The target is cobalt-precorrin-6A reductase from Salinisphaera.

Target sequence: MSDNQGWTSPARSGDIAPVSCREVVVRLLILGGTGEARRLASCLAERRDIDAEISLAGVTRAPAGLALATRRGGFGGIAGLVRYLRRHAIDCLIDATHPFAARMSHHAVAAGRRTGIPVWRLERPAWRPQAGDRWHPVVDTEHAAARLADFGRHVFLTVGARSLSAFAAVDDKDWLVRSIEPVAAAACLARARWIEARPPFSVAEEMALLRDHAIDVLVTKNSGAATMQSKLDAARQLAVPVLMIERPTLPRPDHHFDDLAWLMAALDRHQKSAG

Starting binder: MDELEEVLEKLLEYLEDERLKELIREFREAYQSGNTKEMRAVFQEIDLMFRDKMEEGKFNSEQREVVIDFVEIMIERFGISEEKLQQPPEEWIV

All structures and binding outcomes here are predicted by a model, and none is measured.

## Round 1

The binder receives D52E, I68Q and E72G. D52 forms a salt bridge with target R162, while I68 and E72 on helix 4 lie against target R61, E72 also hydrogen-bonding to its backbone.

These edits are predicted to impair binding severely, and the model cannot place the variant reliably. Glycine may both remove support for R61 and loosen the helix.

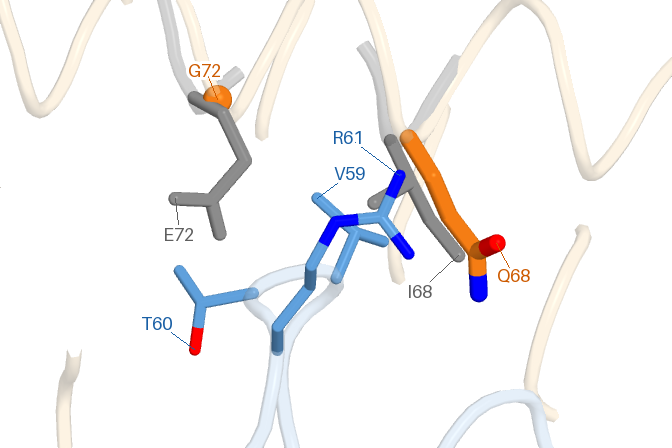
I68Q and E72G overlaid on the earlier pose near target V59, T60 and R61, with old side chains gray, new ones orange and target residues blue. Dashes in these pictures mark polar contacts in a single prediction; the discussion ignores those that don't recur across predictions.

## Round 2

The edits are E55Q, E82Q and W92S. On the target, E55 pairs with R103 and bonds to G77 through the backbone, E82 grazes T60 and R61, and W92, in the binder's tail, rests on A161 and bonds to the I180 backbone.

The model suggests far lower affinity, with no dependable pose. Losing acidic groups near arginines and losing the large tryptophan ring are both plausible causes.

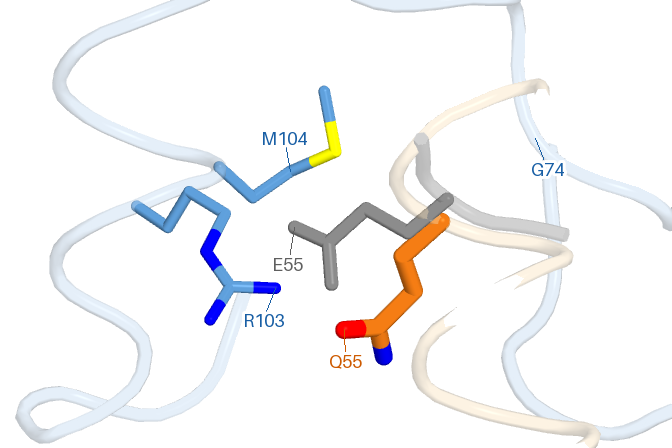
E55Q overlaid on the earlier pose near target G74, R103 and M104.

## Round 3

This round tries E65Q, L85A and Q87Y. E65 pairs with target R61, L85 rests on target T60, and Q87 brushes target G33.

The binder is predicted to be much less sticky, and its position is uncertain. Alanine may cover T60 poorly, or tyrosine may crowd the surface.

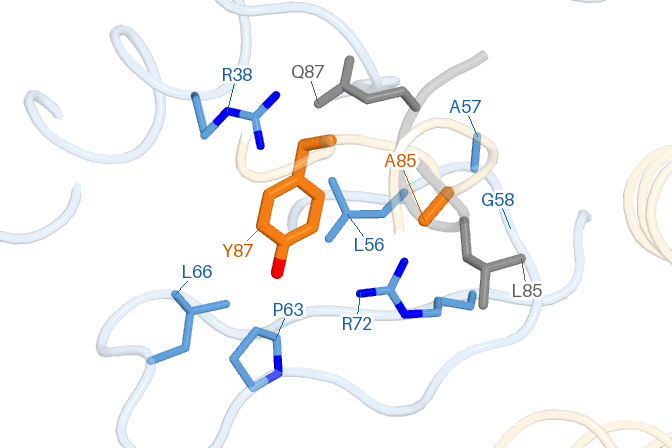
Q87Y and L85A overlaid on the earlier pose near target A57, G58 and R72.

## Round 4

M54L, E65D and E72I come together. M54 on helix 3 lies against target V59 and G73, and both glutamates contact target R61.

The predicted outcome is a steep decline, without a clear binding mode. Shortening one acid and making the other hydrophobic may leave R61 poorly partnered.

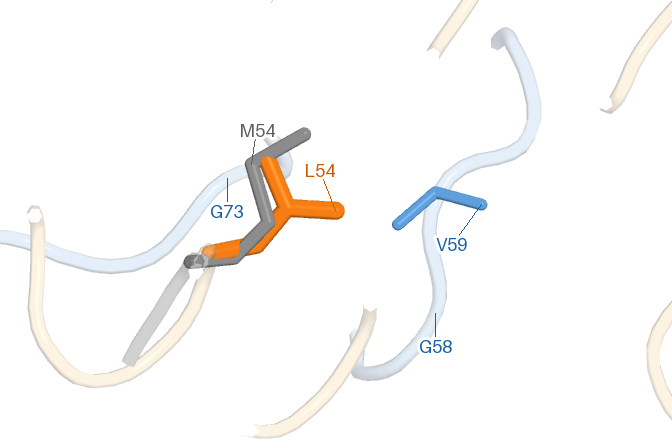
M54L overlaid on the earlier pose near target G58, V59 and G73.

## Round 5

M54Y, E55Q and E56D alter consecutive residues of helix 3. M54 covers target V59 and G73, both glutamates pair with target R103, and E55 also bonds to target G77.

With these edits, the modelled interaction is weakened. Y54 and D56 keep their predecessors' contacts, but Q55 gives up R103 and G77 to rest on target M104, which makes it the likeliest cause.

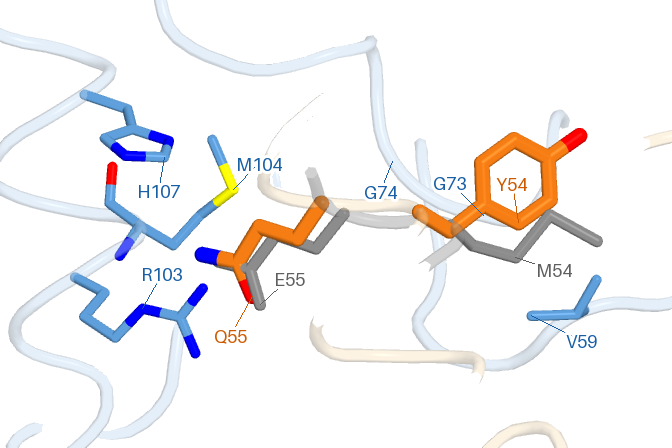
E55Q and M54Y beside target V59, G73, R103 and M104.

## Round 6

The edits are Q44F, K84Y and Q86N. On the target, Q44 contacts P182 through A184, K84 lies along I180 and pairs with E181, and Q86 leans on R72.

Together they are expected to improve binding, and all are kept in the running best. F44 and Y84 both lie against target E181, Y84 retains I180, and N86 hydrogen-bonds to R72. Broad rings may cover this stretch well enough to offset the lost polar bonds.

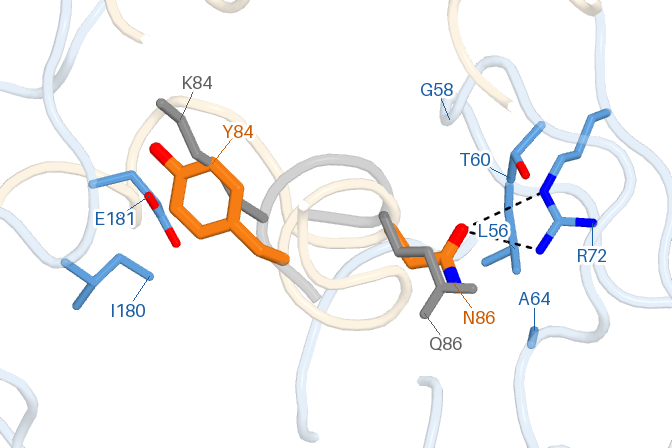
Q86N and K84Y beside target R72, I180 and E181.

## Round 7

This round combines E45D, L48Y and L85I. E45 rests on target A184 and L48 on target R162, while L85 just reaches target G58.

The model suggests much lower affinity than the running best. D45 adds a hydrogen bond to the target's A185 backbone and Y48 adds one to R162, while I85 has no lasting contact. Binder E72 loses its bond to target T60 but pairs with R61. These shifts do not explain so large a drop.

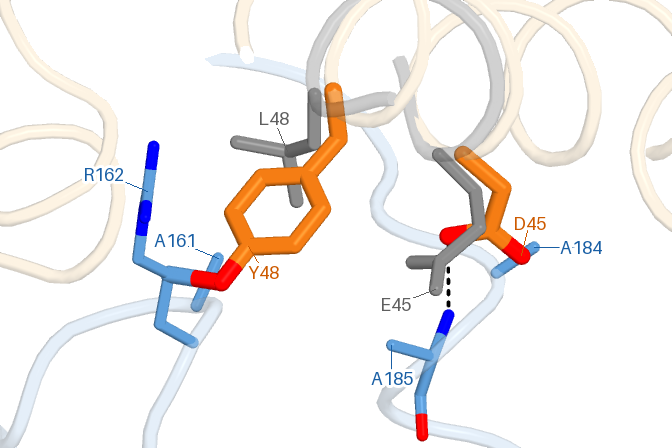
E45D and L48Y beside target R162, A184 and A185.

## Round 8

The binder receives L48Q, E56K and R64H. L48 lies against target R162, E56 pairs with target R103, and R64 hydrogen-bonds to the target's G73 backbone.

The variant is expected to be far less sticky, and no reliable pose emerges. Lysine puts a positive charge beside R103, so repulsion is a reasonable suspect.

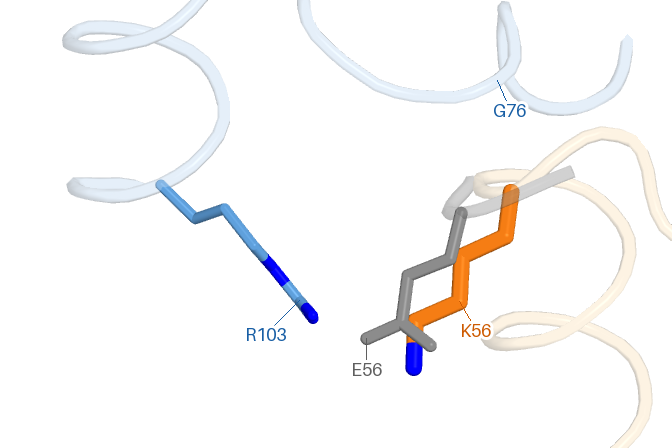
E56K beside target G76 and R103.

## Round 9

The edits are E38L, E65R and I93V. E38 has no stable target contact, E65 pairs with target R61, and I93 in the tail nestles among target T158, G160, A161, L164 and V177.

The predicted outcome is an improvement, and this becomes the running best. Neither L38 nor R65 holds on to the target. V93 keeps most of the pocket, adds target V183 and bonds to the G160 backbone. The smaller side chain may let the tail sit closer, though its effect is not isolated.

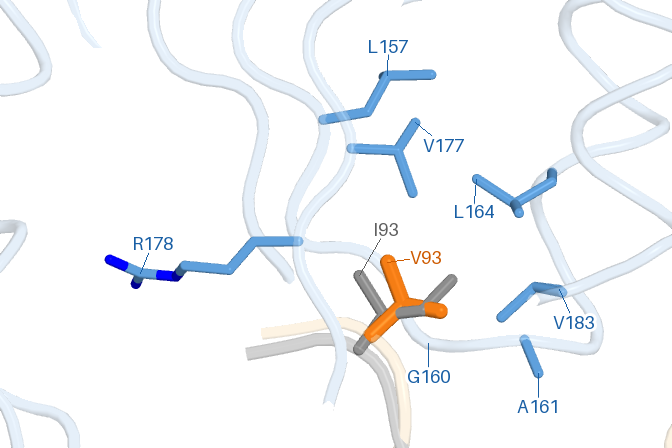
I93V among target G160, A161, L164, V177 and V183.

## Round 10

This round tries R65E, I68Y and S81E. R65 makes no lasting target contact, I68 grazes target V59, and S81 grazes target E181.

Once they are made, the computed interaction is weaker. Yet E65 pairs with target R61, Y68 spans target V59 through R61, and E81 pairs with target R198. Losses elsewhere, including binder V93's contact with target V183, may outweigh these gains.

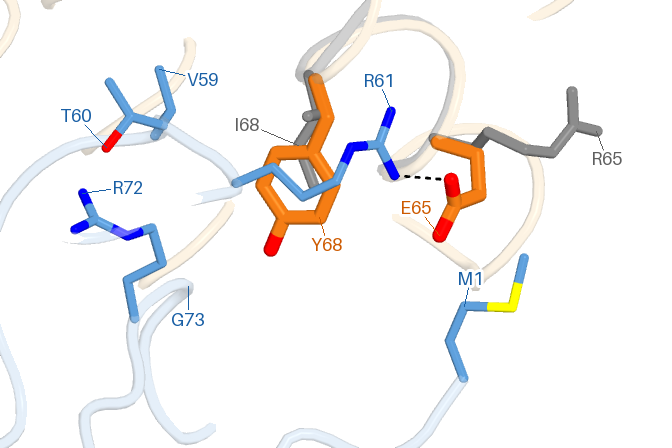
I68Y and R65E beside target V59, T60 and R61.

## Round 11

I68Y and S81E are now combined with E45A. I68 and S81 lightly touch target V59 and E181 respectively, and E45 skims target A184 and A185.

This set is predicted to improve binding and is carried forward. Y68 lies against target V59 and R72, E81 again pairs with R198, and A45 only brushes A184. The contrast with round 10 must come from adding E45A, keeping R65, or both, so the shared edits appear to depend on their context.

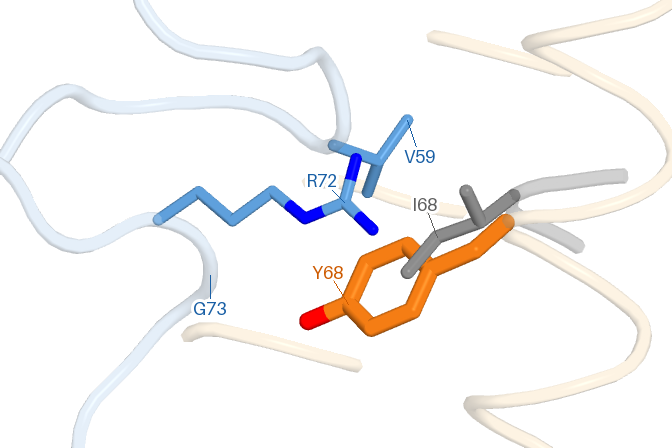
I68Y beside target V59, R72 and G73.

## Round 12

The edits are E55W, E56I and I80W. E55 bonds to the target's G77 backbone and rests on R103, E56 pairs with that arginine, and I80 brushes target E181.

The model suggests a large loss of affinity and finds no convincing pose. Bulky hydrophobic residues likely suit R103 poorly, since they cannot balance its charge.

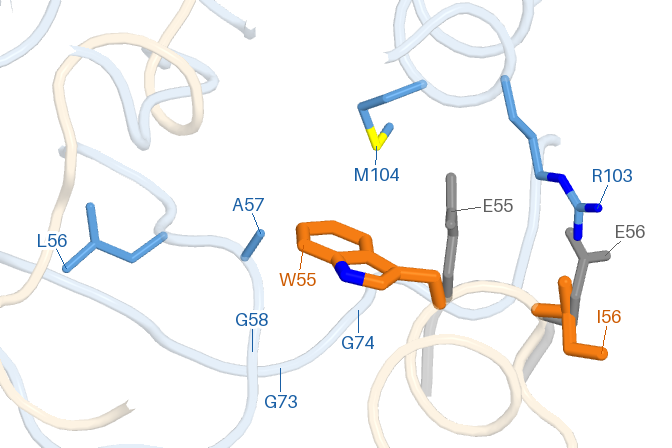
E55W and E56I overlaid on the earlier pose near target G74, R103 and M104.

## Round 13

E55P, E76K and V93T come together. E55 contacts target G77 and R103, E76 pairs with target R61, and V93 fills the target pocket around L164 and V177.

The binder is predicted to be much less sticky, with its placement unresolved. Each edit could contribute: proline disrupts helices, lysine could repel R61, and threonine brings a hydroxyl into a largely nonpolar pocket.

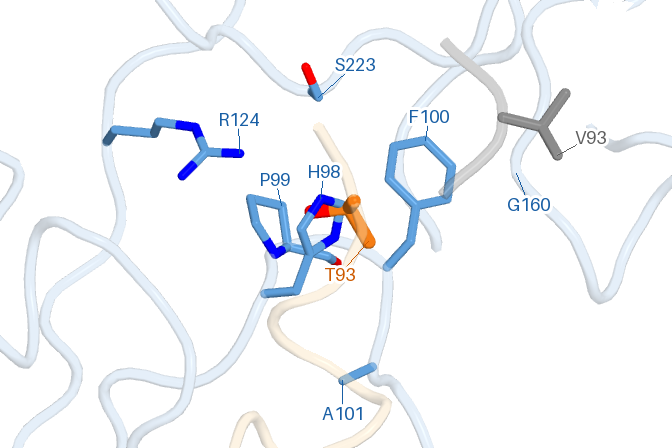
V93T overlaid on the earlier pose near target H98, F100 and G160.

## Round 14

The binder receives K53L, R65E and E91L. K53 and R65 have no persistent target contact, while E91 hydrogen-bonds to target H98 and pairs with target R124.

The modelled outcome is an improvement, giving a new running best. L53 stays clear of the target and L91 merely grazes H98. E65 regains its salt bridge to R61, binder Y68 shifts onto target T60 and R61, and binder F44 reaches target V183. This packing may help, but R65E also featured in round 10's decline, so the salt bridge alone is an insufficient explanation.

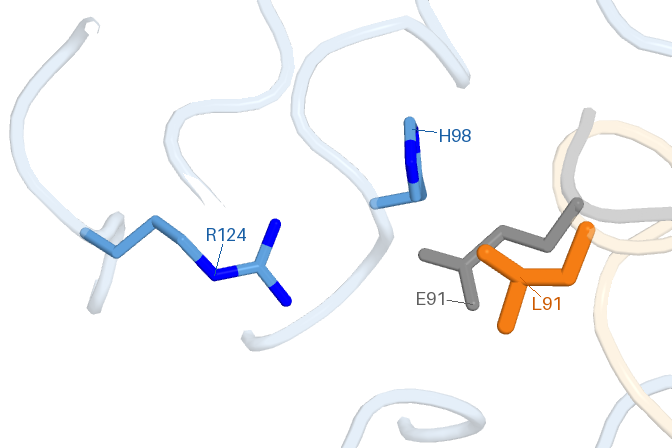
E91L beside target H98 and R124.

## Round 15

The edits are K37W, G57L and P88N. On the target, K37 lies against P182 and W194, G57 skims G76, and P88 rests on G33 and H98.

With these in place, the predicted interaction is undermined. W37 keeps the same partners and L57 packs against target F75 and G76, but N88 retains only glancing contact. Binder E55 loses its bond to target G77, and binder P89 leaves target R162. Leucine may displace the helix end, or losing proline may slacken the tail.

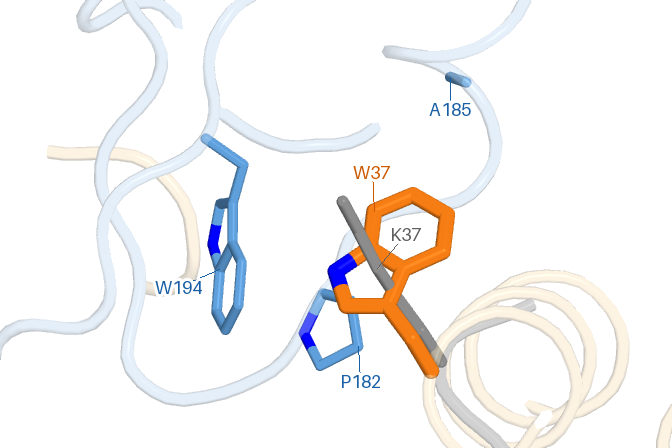
K37W beside target P182, A185 and W194.

## Round 16

This round tries F44E, L48F and V71I. F44 covers target E181 and V183, L48 lies against target R162, and V71 brushes target V59 and T60.

These edits are expected to impair binding greatly, and the model gives no trustworthy pose. Glutamate at 44 could repel E181. Every replacement of L48 has come with a large predicted drop, though always alongside other edits.

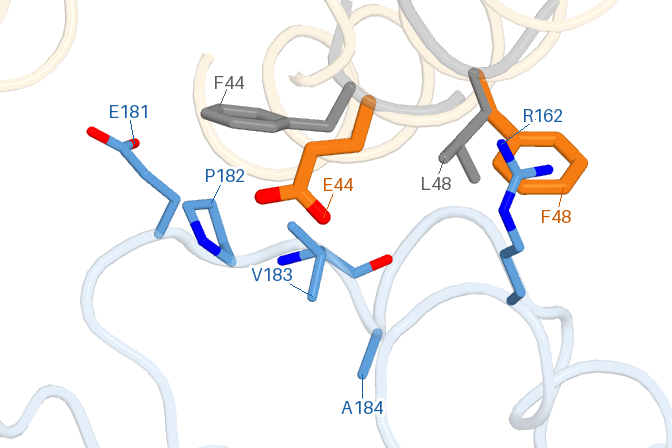
F44E and L48F overlaid on the earlier pose near target R162, E181 and V183.

## Round 17

The edits are R51M, Y84L and L91E. R51 rests on target G58, Y84 covers target I180 and E181, and L91 lightly touches target H98.

The model suggests lower affinity. M51 moves to target A57, L84 keeps the same partners, and E91 recovers its salt bridge with target R124. Binder F44 loses target V183 and binder N86 loses a bond to target T60, so the smaller residue at 84 may support the surrounding interface less well.

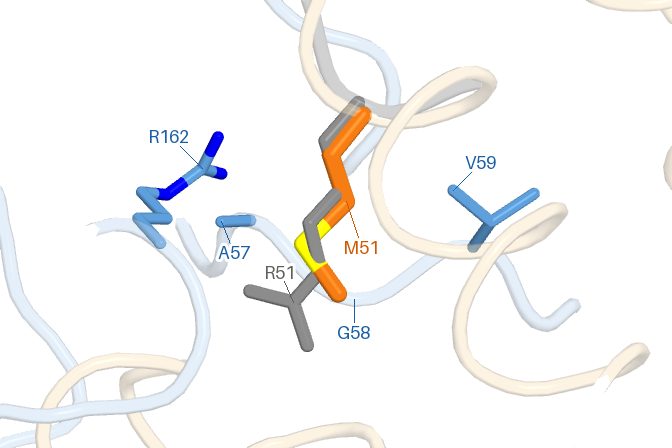
R51M beside target A57, G58 and V59.

## The final design

The round 14 design is the best overall, with a confidently modelled interface and far better predicted binding than the start. It carries E38L, Q44F, E45A, K53L, I68Y, S81E, K84Y, Q86N, E91L and I93V, with position 65 back at glutamate.

Final binder: MDELEEVLEKLLEYLEDERLKELIREFREAYQSGNTKLMRAVFFAIDLMFRDLMEEGKFNSEQREVVYDFVEIMIERFGIEEEYLNQPPELWVV

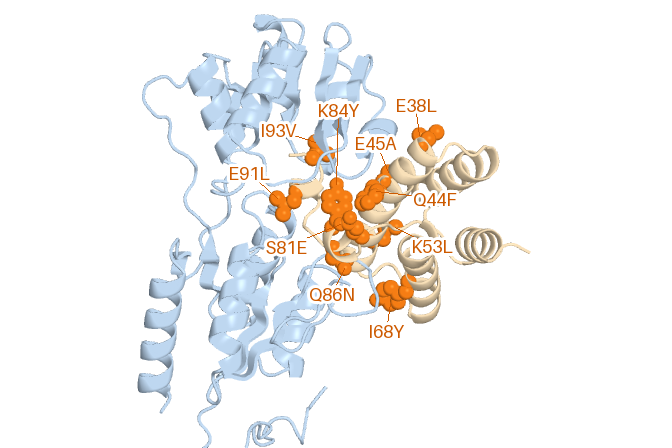
The final complex, with the target pale blue, the binder pale orange and side chains that differ from the start as orange spheres.

## What the target wants

Because edits came in groups, each preference is an inference. The predictions favor acidic binder residues facing the target's arginines: D52 at R162, D52 and E56 at R103, D69 and E72 at R61, and E81 at R198. The salt bridges from binder positions 65 and 91 appear dispensable.

They also favor aromatic F44 and Y84 over the target's I180 to V183 stretch, and F50, M54 and Y68 around target V59. Binder L48 suits the flank of target R162, and N86 supplies hydrogen bonds to target T60 and R72. In the tail, the favored arrangement keeps P88 and W92, seats small, nonpolar V93 by target L164 and V177, and lets V93 and V94 bond to the target backbone.

The predictions argue against replacing binder L48 or E55, putting lysine at 56 or 76, stripping the acid from 72, or placing an acid at 44 or a polar side chain at 93.